Biochemist: The target is a sulfurtransferase TusA family protein from Thiomicrorhabdus indica, or possibly one domain of it.

Target sequence: MELEQLENQCQEHLNALGLKCPMPVIKLQQTARKLEKNAIISIDFDDPAGAKDIANWAKVNKHQIESLIDLEKGQRIYMSVLANKVTK

Starting minibinder: SMEAAIKEFVERRISKGFIKMLVREYRKAKRKSKRAAERVVDELTEEAGEALFLNAKQFVEKRLGRKVNEKEFKRLLFKNIKRFLLRKIEEALQ

The two are predicted to dock like this:
Amino acid sequence: MELEQLENQCQEHLNALGLKCPMPVIKLQQTARKLEKNAIISIDFDDPAGAKDIANWAKVNKHQIESLIDLEKGQRIYMSVLANKVTK
Amino acid sequence: SMEAAIKEFVERRISKGFIKMLVREYRKAKRKSKRAAERVVDELTEEAGEALFLNAKQFVEKRLGRKVNEKEFKRLLFKNIKRFLLRKIEEALQ
């Protein structure tokens, strides 16, 4: 999915800059519960472990990481909630 | 041991910032009732355990050099997160 499409479809943007483990994931977890399947969430974070933490959590919860972008300070992840990308 | 590795993981990965938020929410809830304060601990234990589950499992399996029984691991992980949070609250309240 192209970045412009992710930006246009993003329903929630979370700011986790300055937050450390496990807070970035907890913010994402709490928000994802409120959203429908295939909803797009973004989160900004600067915890060095943040990308791995989010990726592992998303894997267990069957969310799809759509994009990881380096920012001037930190990183941004776009994620789709419970995305079905299964083919036969 | 599995539990020793879990305790090490929890000590390393649960940040001081999370603990400060925990203590603040605990004190706020305690003004209402002891049960409300206990719910804060239980809810944050569940949130942290869910957030950290795979990271903790990977860390522990690496420390032990073997796979763990997932049901047993989950039970011990959540148990030890709760014990850690309660200890930090006790330390903060003296």
């Amino acid at each position: 999915m192209e970045l412009e499409q992710l930006e246009n479809q993003c329903q929630e943007h979370l700011n986790a800059l300055g937050l450390k483990c496990p807070m970035p994931v907890i913010k994402l977890q709490q928000t994802a519960r409120k959203l429908e399947k295939n909803a797009i969430i973004s989160i900004d974070f600067d915890d060095p472990a943040g990308a791995k933490d989010i990726a592992n959590w998303a894997k267990v919860n069957k969310h799809q990481i759509e994009s990881l972008i380096d920012l001037e300070k930190g990183q941004r992840i776009y994620m789709s909630v419970l995305a079905n990308k299964v083919t036969k | 041991s599995m539990e020793a590795a879990i305790k090490e993981f929890v000590e390393r990965r649960i940040s001081k910032g999370f603990i400060k938020m925990l203590v603040r929410e605990y004190r706020k809830a305690k003004r209402k009732s002891k049960r409300a304060a206990e719910r804060v601990v239980d809810e944050l234990t569940e949130e942290a355990g869910e957030a950290l589950f795979l990271n903790a499992k990977q860390f522990v399996e690496k420390r032990l050099g073997r796979k763990v029984n997932e049901k047993e691991f989950k039970r011990l992980l959540f148990k030890n997160i709760k014990r850690f949070l309660l200890r930090k609250i006790e330390e903060a309240l003296q």

Where does the binder sit?

Structural biologist: On the target's Lys20–Pro22 loop and the helical stretches Met23–Arg33 and Ala49–Val60. Every structure and effect here is computed, not measured. Each candidate carries a replacement in the binder and is compared with the template, the best design so far.

Biochemist: Binder Asn55, in helix 3, hydrogen-bonds to target Asp53 and Asn56 and rests against the latter. What is your verdict on p.Asn55Arg?

Structural biologist: Very unfavourable; predicted binding falls sharply. Arginine forms a salt bridge with Asp53, but it and binder Gln58 lose hold of Asn56. It is probably too long here.

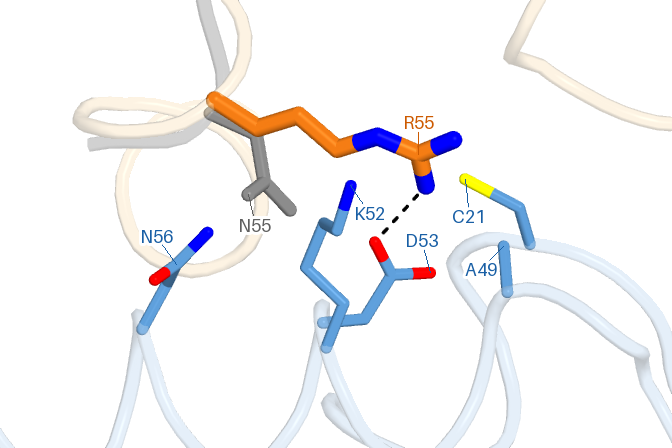
p.Asn55Arg near target Asp53 and Asn56, with the old side chain gray, the new one orange and target residues blue. Each close-up shows one of several predicted models, with close polar atoms joined by dashes; only those that persist from model to model count as bonds in the text.

Biochemist: How does p.Lys30Leu affect recognition? This helix 2 lysine makes no lasting target contact.

Structural biologist: Predicted recognition is essentially the same. Leucine also stays clear of the target.

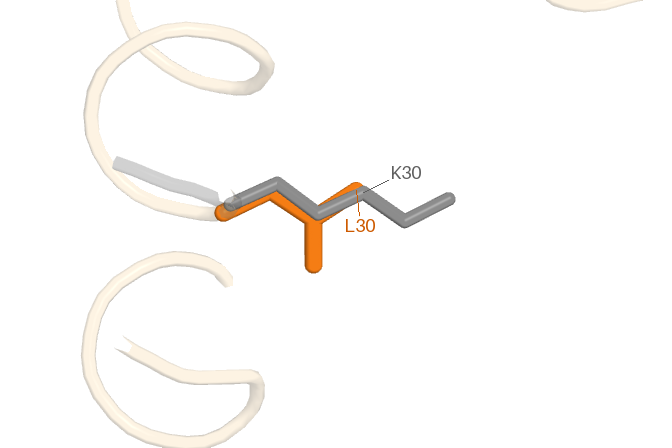
p.Lys30Leu, with no target residue close enough to draw.

Biochemist: Leu44, in helix 3, has no stable target contact either. Does binding drop with p.Leu44Gln?

Structural biologist: No, it climbs in the prediction, and this becomes the template. Glutamine gains no steady partner, so the contacts don't explain why.

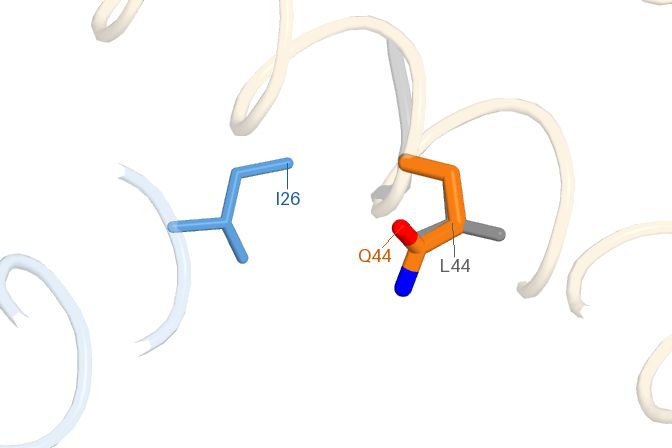
p.Leu44Gln near target Ile26.

Biochemist: Glu50, in helix 3, lies against target Gln29 and pairs with Arg33. Your verdict on p.Glu50Asn?

Structural biologist: Neutral; predicted binding is flat. Asparagine only grazes target Gln29 and Trp57, suggesting the salt bridge is dispensable.

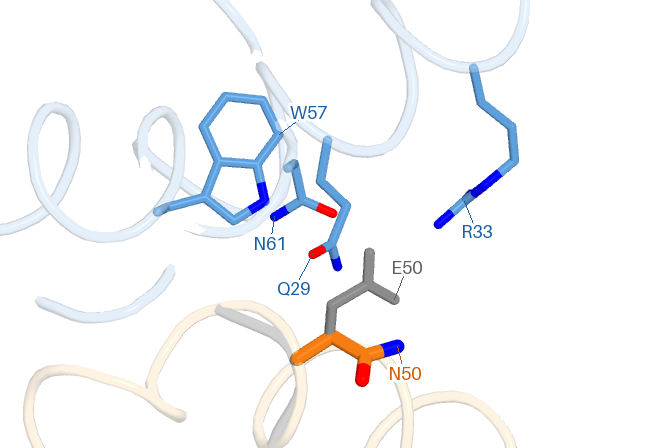
p.Glu50Asn near target Gln29, Arg33 and Trp57.

Biochemist: Ala48, on the same helix, just brushes target Pro22 and Ile26. What does p.Ala48Lys do to recognition?

Structural biologist: Predicted recognition suffers badly, and no reliable binding arrangement emerges. A long, charged side chain probably cannot fit against that nonpolar patch.

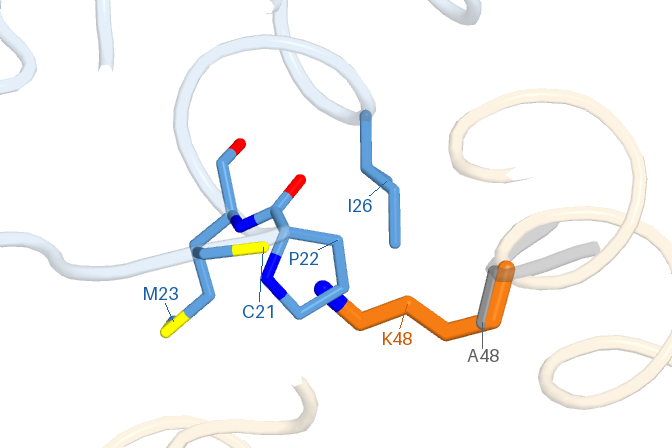
p.Ala48Lys laid onto the template's pose, near target Pro22, Met23 and Ile26.

Biochemist: A turn along, Ala51 sits against target Val25, with a backbone hydrogen bond to Gln29. Judge p.Ala51Leu: does binding fall?

Structural biologist: Yes, steeply, in the prediction. The binder's placement becomes uncertain, perhaps because leucine needs more room than alanine's methyl group.

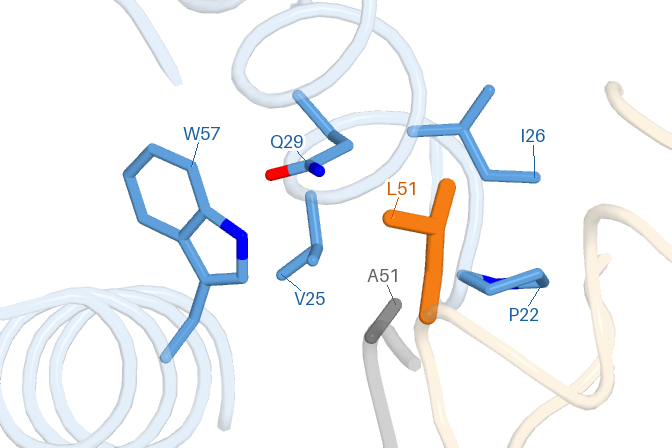
p.Ala51Leu near target Val25, Gln29 and Trp57.

Biochemist: Glu47, also in helix 3, leans on target Ile26, hydrogen-bonds to Gln29 and pairs with Arg33. How do you rate p.Glu47Asp?

Structural biologist: Unfavourable; predicted binding goes down. Aspartate keeps Ile26 and the salt bridge but trades Gln29 for target Gln30. Glutamate's extra reach seems to matter.

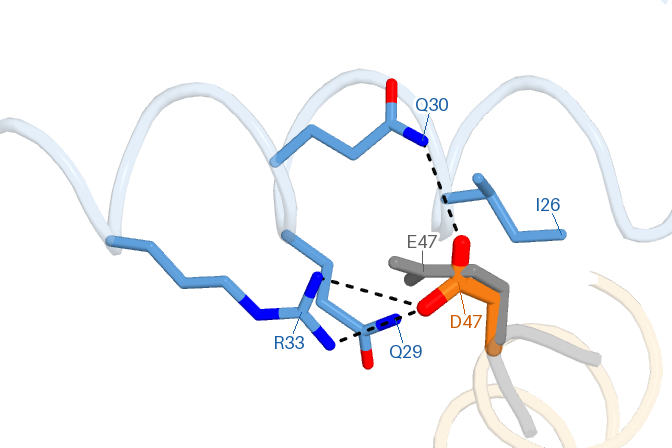
p.Glu47Asp near target Ile26, Gln29, Gln30 and Arg33.

Biochemist: Back to Asn55, which bonds to target Asp53 and Asn56. How is recognition with p.Asn55Ser?

Structural biologist: Predicted recognition improves, and serine joins Gln44 in the template. The hydrogen bonds survive, and binder Leu52 now touches target Cys21. The smaller side chain may let the helix settle more snugly.

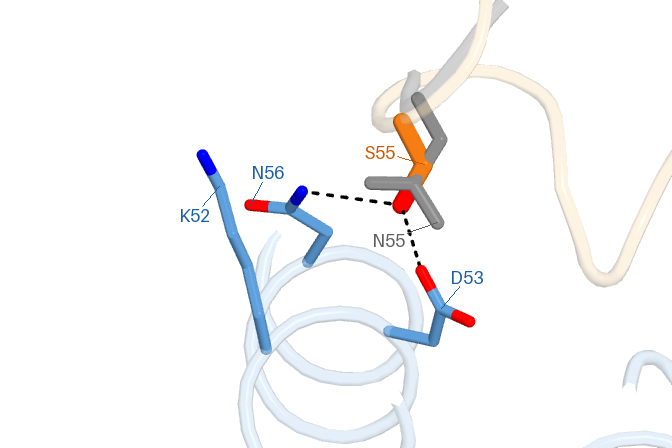
p.Asn55Ser near target Lys52, Asp53 and Asn56.

Biochemist: Phe18, in helix 2, covers target Pro22, Met23 and Ile26. Does p.Phe18Tyr lower binding?

Structural biologist: No, predicted binding holds steady. The ring covers the same patch, and the hydroxyl apparently adds little.

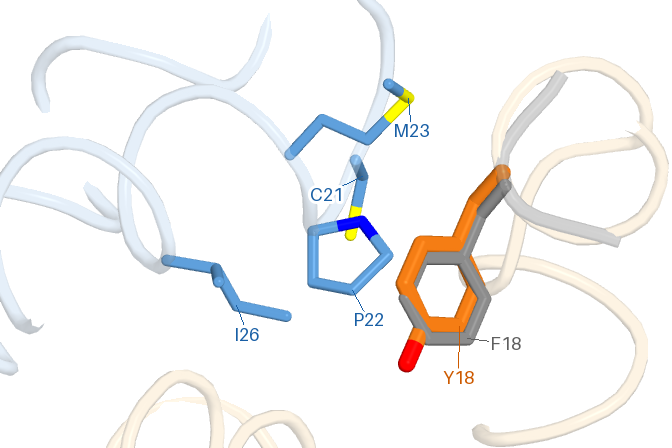
p.Phe18Tyr near target Pro22, Met23 and Ile26.

Biochemist: Glu50 still pairs with target Arg33. What is the verdict on p.Glu50Leu?

Structural biologist: Neutral; modelled binding is level. Leucine only skims target Gln29, Arg33 and Trp57. As with asparagine, the charge seems unnecessary.

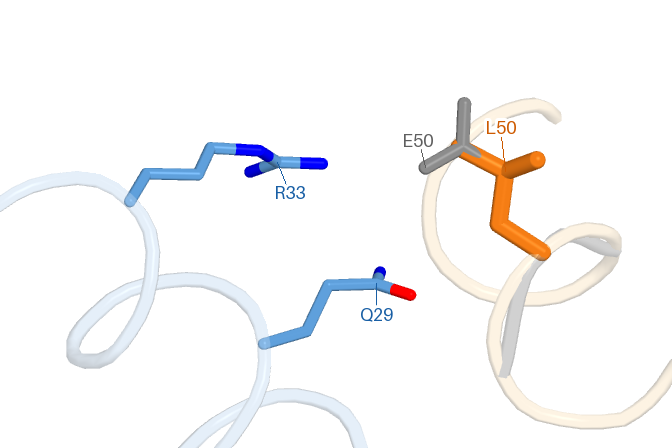
p.Glu50Leu near target Gln29 and Arg33.

Biochemist: Gln58, in helix 3, hydrogen-bonds to target Asn56. Help me understand the effect of p.Gln58Asn.

Structural biologist: Predicted recognition looks much the same. The shorter amide hardly reaches Asn56, so that bond probably contributes little.

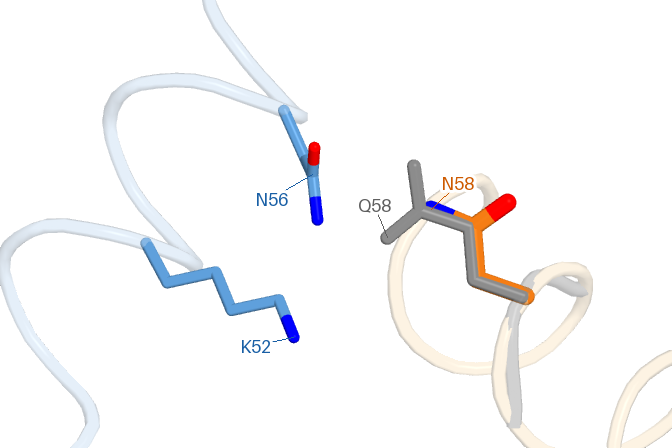
p.Gln58Asn near target Lys52 and Asn56.

Biochemist: Leu54, on that helix, nestles against target Asn56 and Val60. Does binding drop with p.Leu54Phe?

Structural biologist: Yes, predicted binding drops. The ring keeps those neighbours and adds target Lys59, while binder Glu47 picks up target Gln30. The contacts don't explain the loss, though the ring may fit less comfortably.

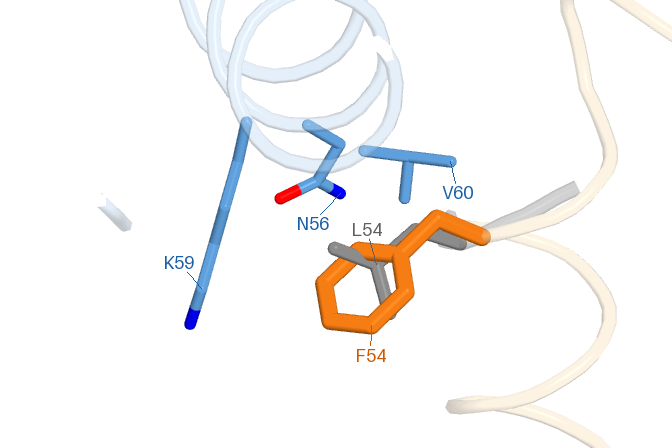
p.Leu54Phe near target Asn56, Lys59 and Val60.

Biochemist: Ala51 remains against target Val25. Your verdict on p.Ala51His?

Structural biologist: Strongly unfavourable; predicted binding plunges, with no dependable docking position. Polar histidine fares like nonpolar leucine, which points to size.

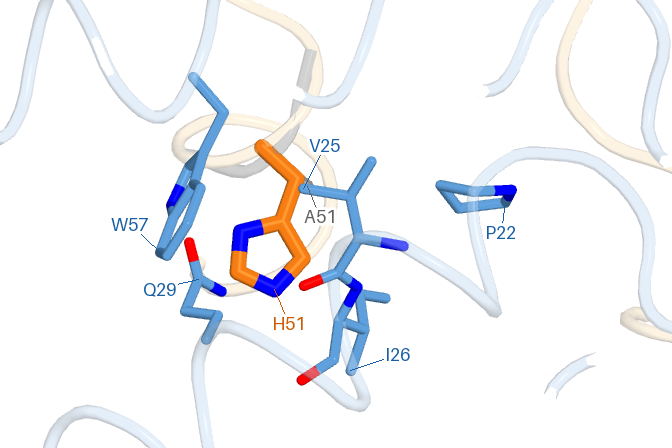
p.Ala51His laid onto the template's pose, near target Val25, Gln29 and Trp57.

Biochemist: Met21, in helix 2, now just grazes target Met23. How does p.Met21Gln affect recognition?

Structural biologist: Predicted recognition is about unchanged. Glutamine makes the same faint contact, presumably too marginal for polarity to matter.

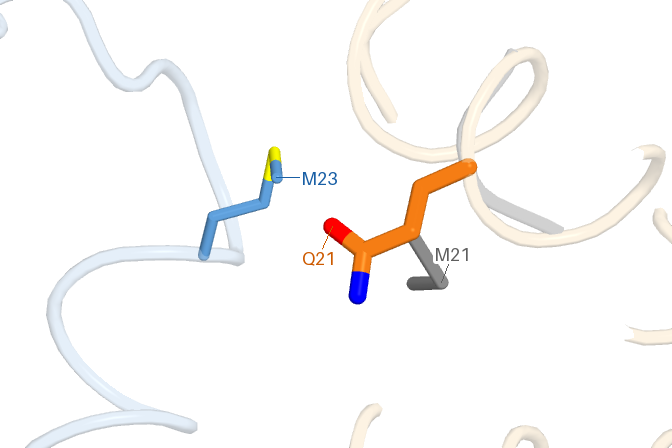
p.Met21Gln near target Met23.

Biochemist: Return to Gln58 and its bond to target Asn56. Does p.Gln58Glu reduce binding?

Structural biologist: No, it holds steady in the prediction. Glutamate keeps that bond and adds a salt bridge to target Lys52. Water may compete for the charges, offsetting any benefit.

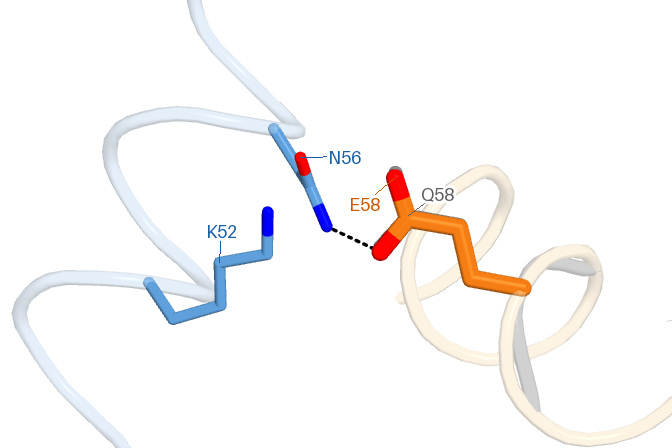
p.Gln58Glu near target Lys52 and Asn56.

Biochemist: Ser55 hydrogen-bonds to target Asp53 and Asn56. What verdict for p.Ser55Thr?

Structural biologist: Neutral; predicted binding stays flat. Threonine bonds to the same partners, and there seems to be room for its methyl group.

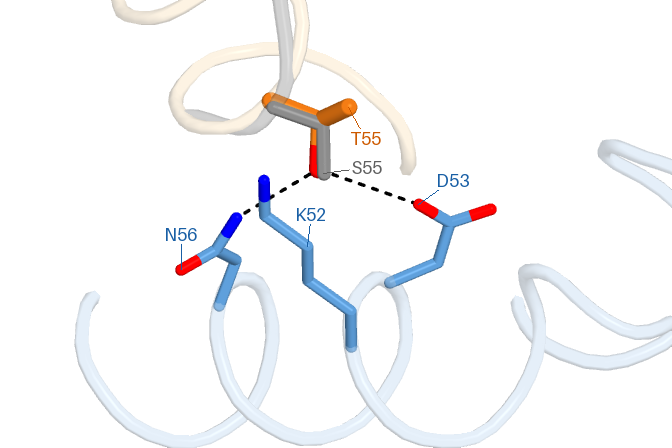
p.Ser55Thr near target Lys52, Asp53 and Asn56.

Biochemist: Phe18 still spans target Pro22, Met23 and Ile26. What happens to recognition with p.Phe18Ile?

Structural biologist: Predicted recognition suffers. Isoleucine keeps Pro22 and Met23 but loses Ile26. Covering the whole patch seems to take the reach of an aromatic ring.

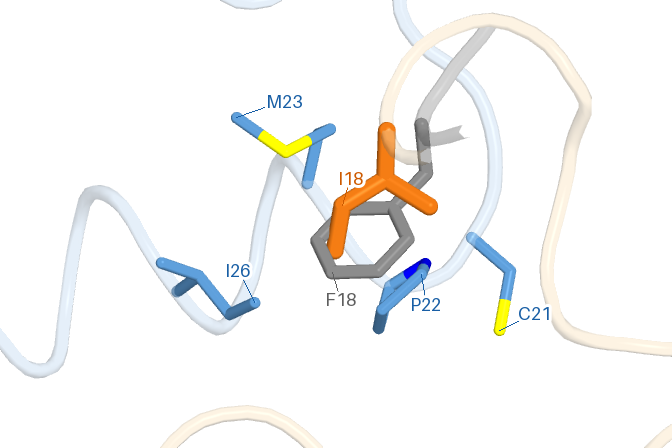
p.Phe18Ile near target Pro22, Met23 and Ile26.

Biochemist: Judge p.Ala51Tyr, where alanine meets target Val25: does binding fall?

Structural biologist: Yes, predicted binding falls heavily, and the binder has no convincing placement. Crowding is again the likely cause.

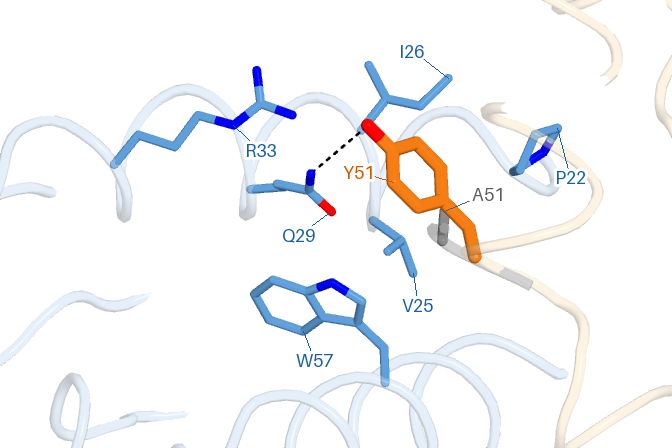
p.Ala51Tyr near target Val25, Gln29 and Trp57.

Biochemist: Ile14, in the loop after helix 1, lightly touches target Cys21 and Pro22. Your verdict on p.Ile14Thr?

Structural biologist: Neutral; expected binding barely moves. Threonine touches them just as lightly, so this side chain probably carries little load.

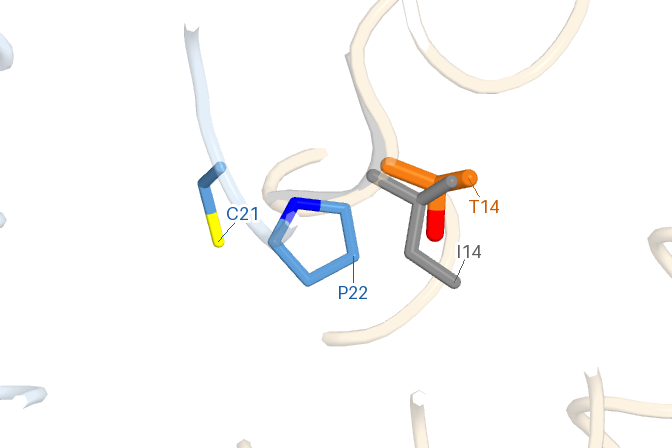
p.Ile14Thr near target Cys21 and Pro22.

Biochemist: Which design comes out best overall?

Structural biologist: The one carrying p.Leu44Gln/p.Asn55Ser. It is predicted to bind far better than the start, with a confidently modelled interface.

Final sequence: SMEAAIKEFVERRISKGFIKMLVREYRKAKRKSKRAAERVVDEQTEEAGEALFLSAKQFVEKRLGRKVNEKEFKRLLFKNIKRFLLRKIEEALQ

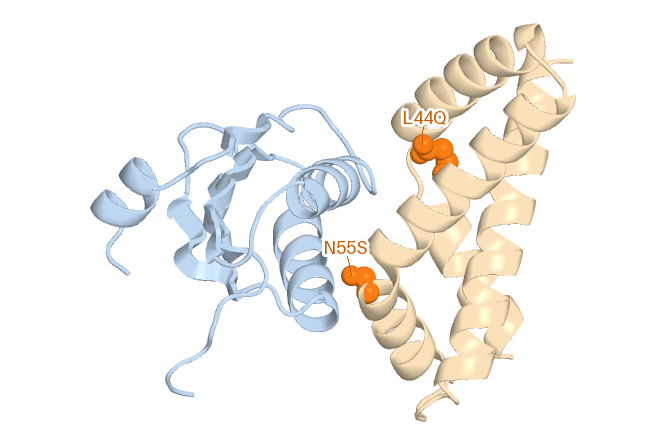
The final complex, target pale blue and binder pale orange, with side chains that differ from the start as orange spheres.

Biochemist: So what does this target want from a binder?

Structural biologist: The predictions favour an aromatic ring at binder position 18 over target Pro22, Met23 and Ile26, and glutamate at 47 reaching target Gln29 and Arg33. They favour alanine at 48 and 51, leucine at 54 against target Val60, and serine or threonine at 55 for target Asp53 and Asn56. Glutamine beats leucine at 44, for reasons unclear.

Binder Arg13 pairs with target Asp53, and binder Ser15 and Leu52 hold the target's loop around Cys21, though these positions are untested. Binder positions 14, 21, 30, 50 and 58 tolerate the replacements tried.

Above all, the predictions argue against bulk at 48, 51 and 55, and also against a ring at 54 or shorter side chains at 18 and 47. An added salt bridge does not by itself improve predicted binding; close fit appears to matter more.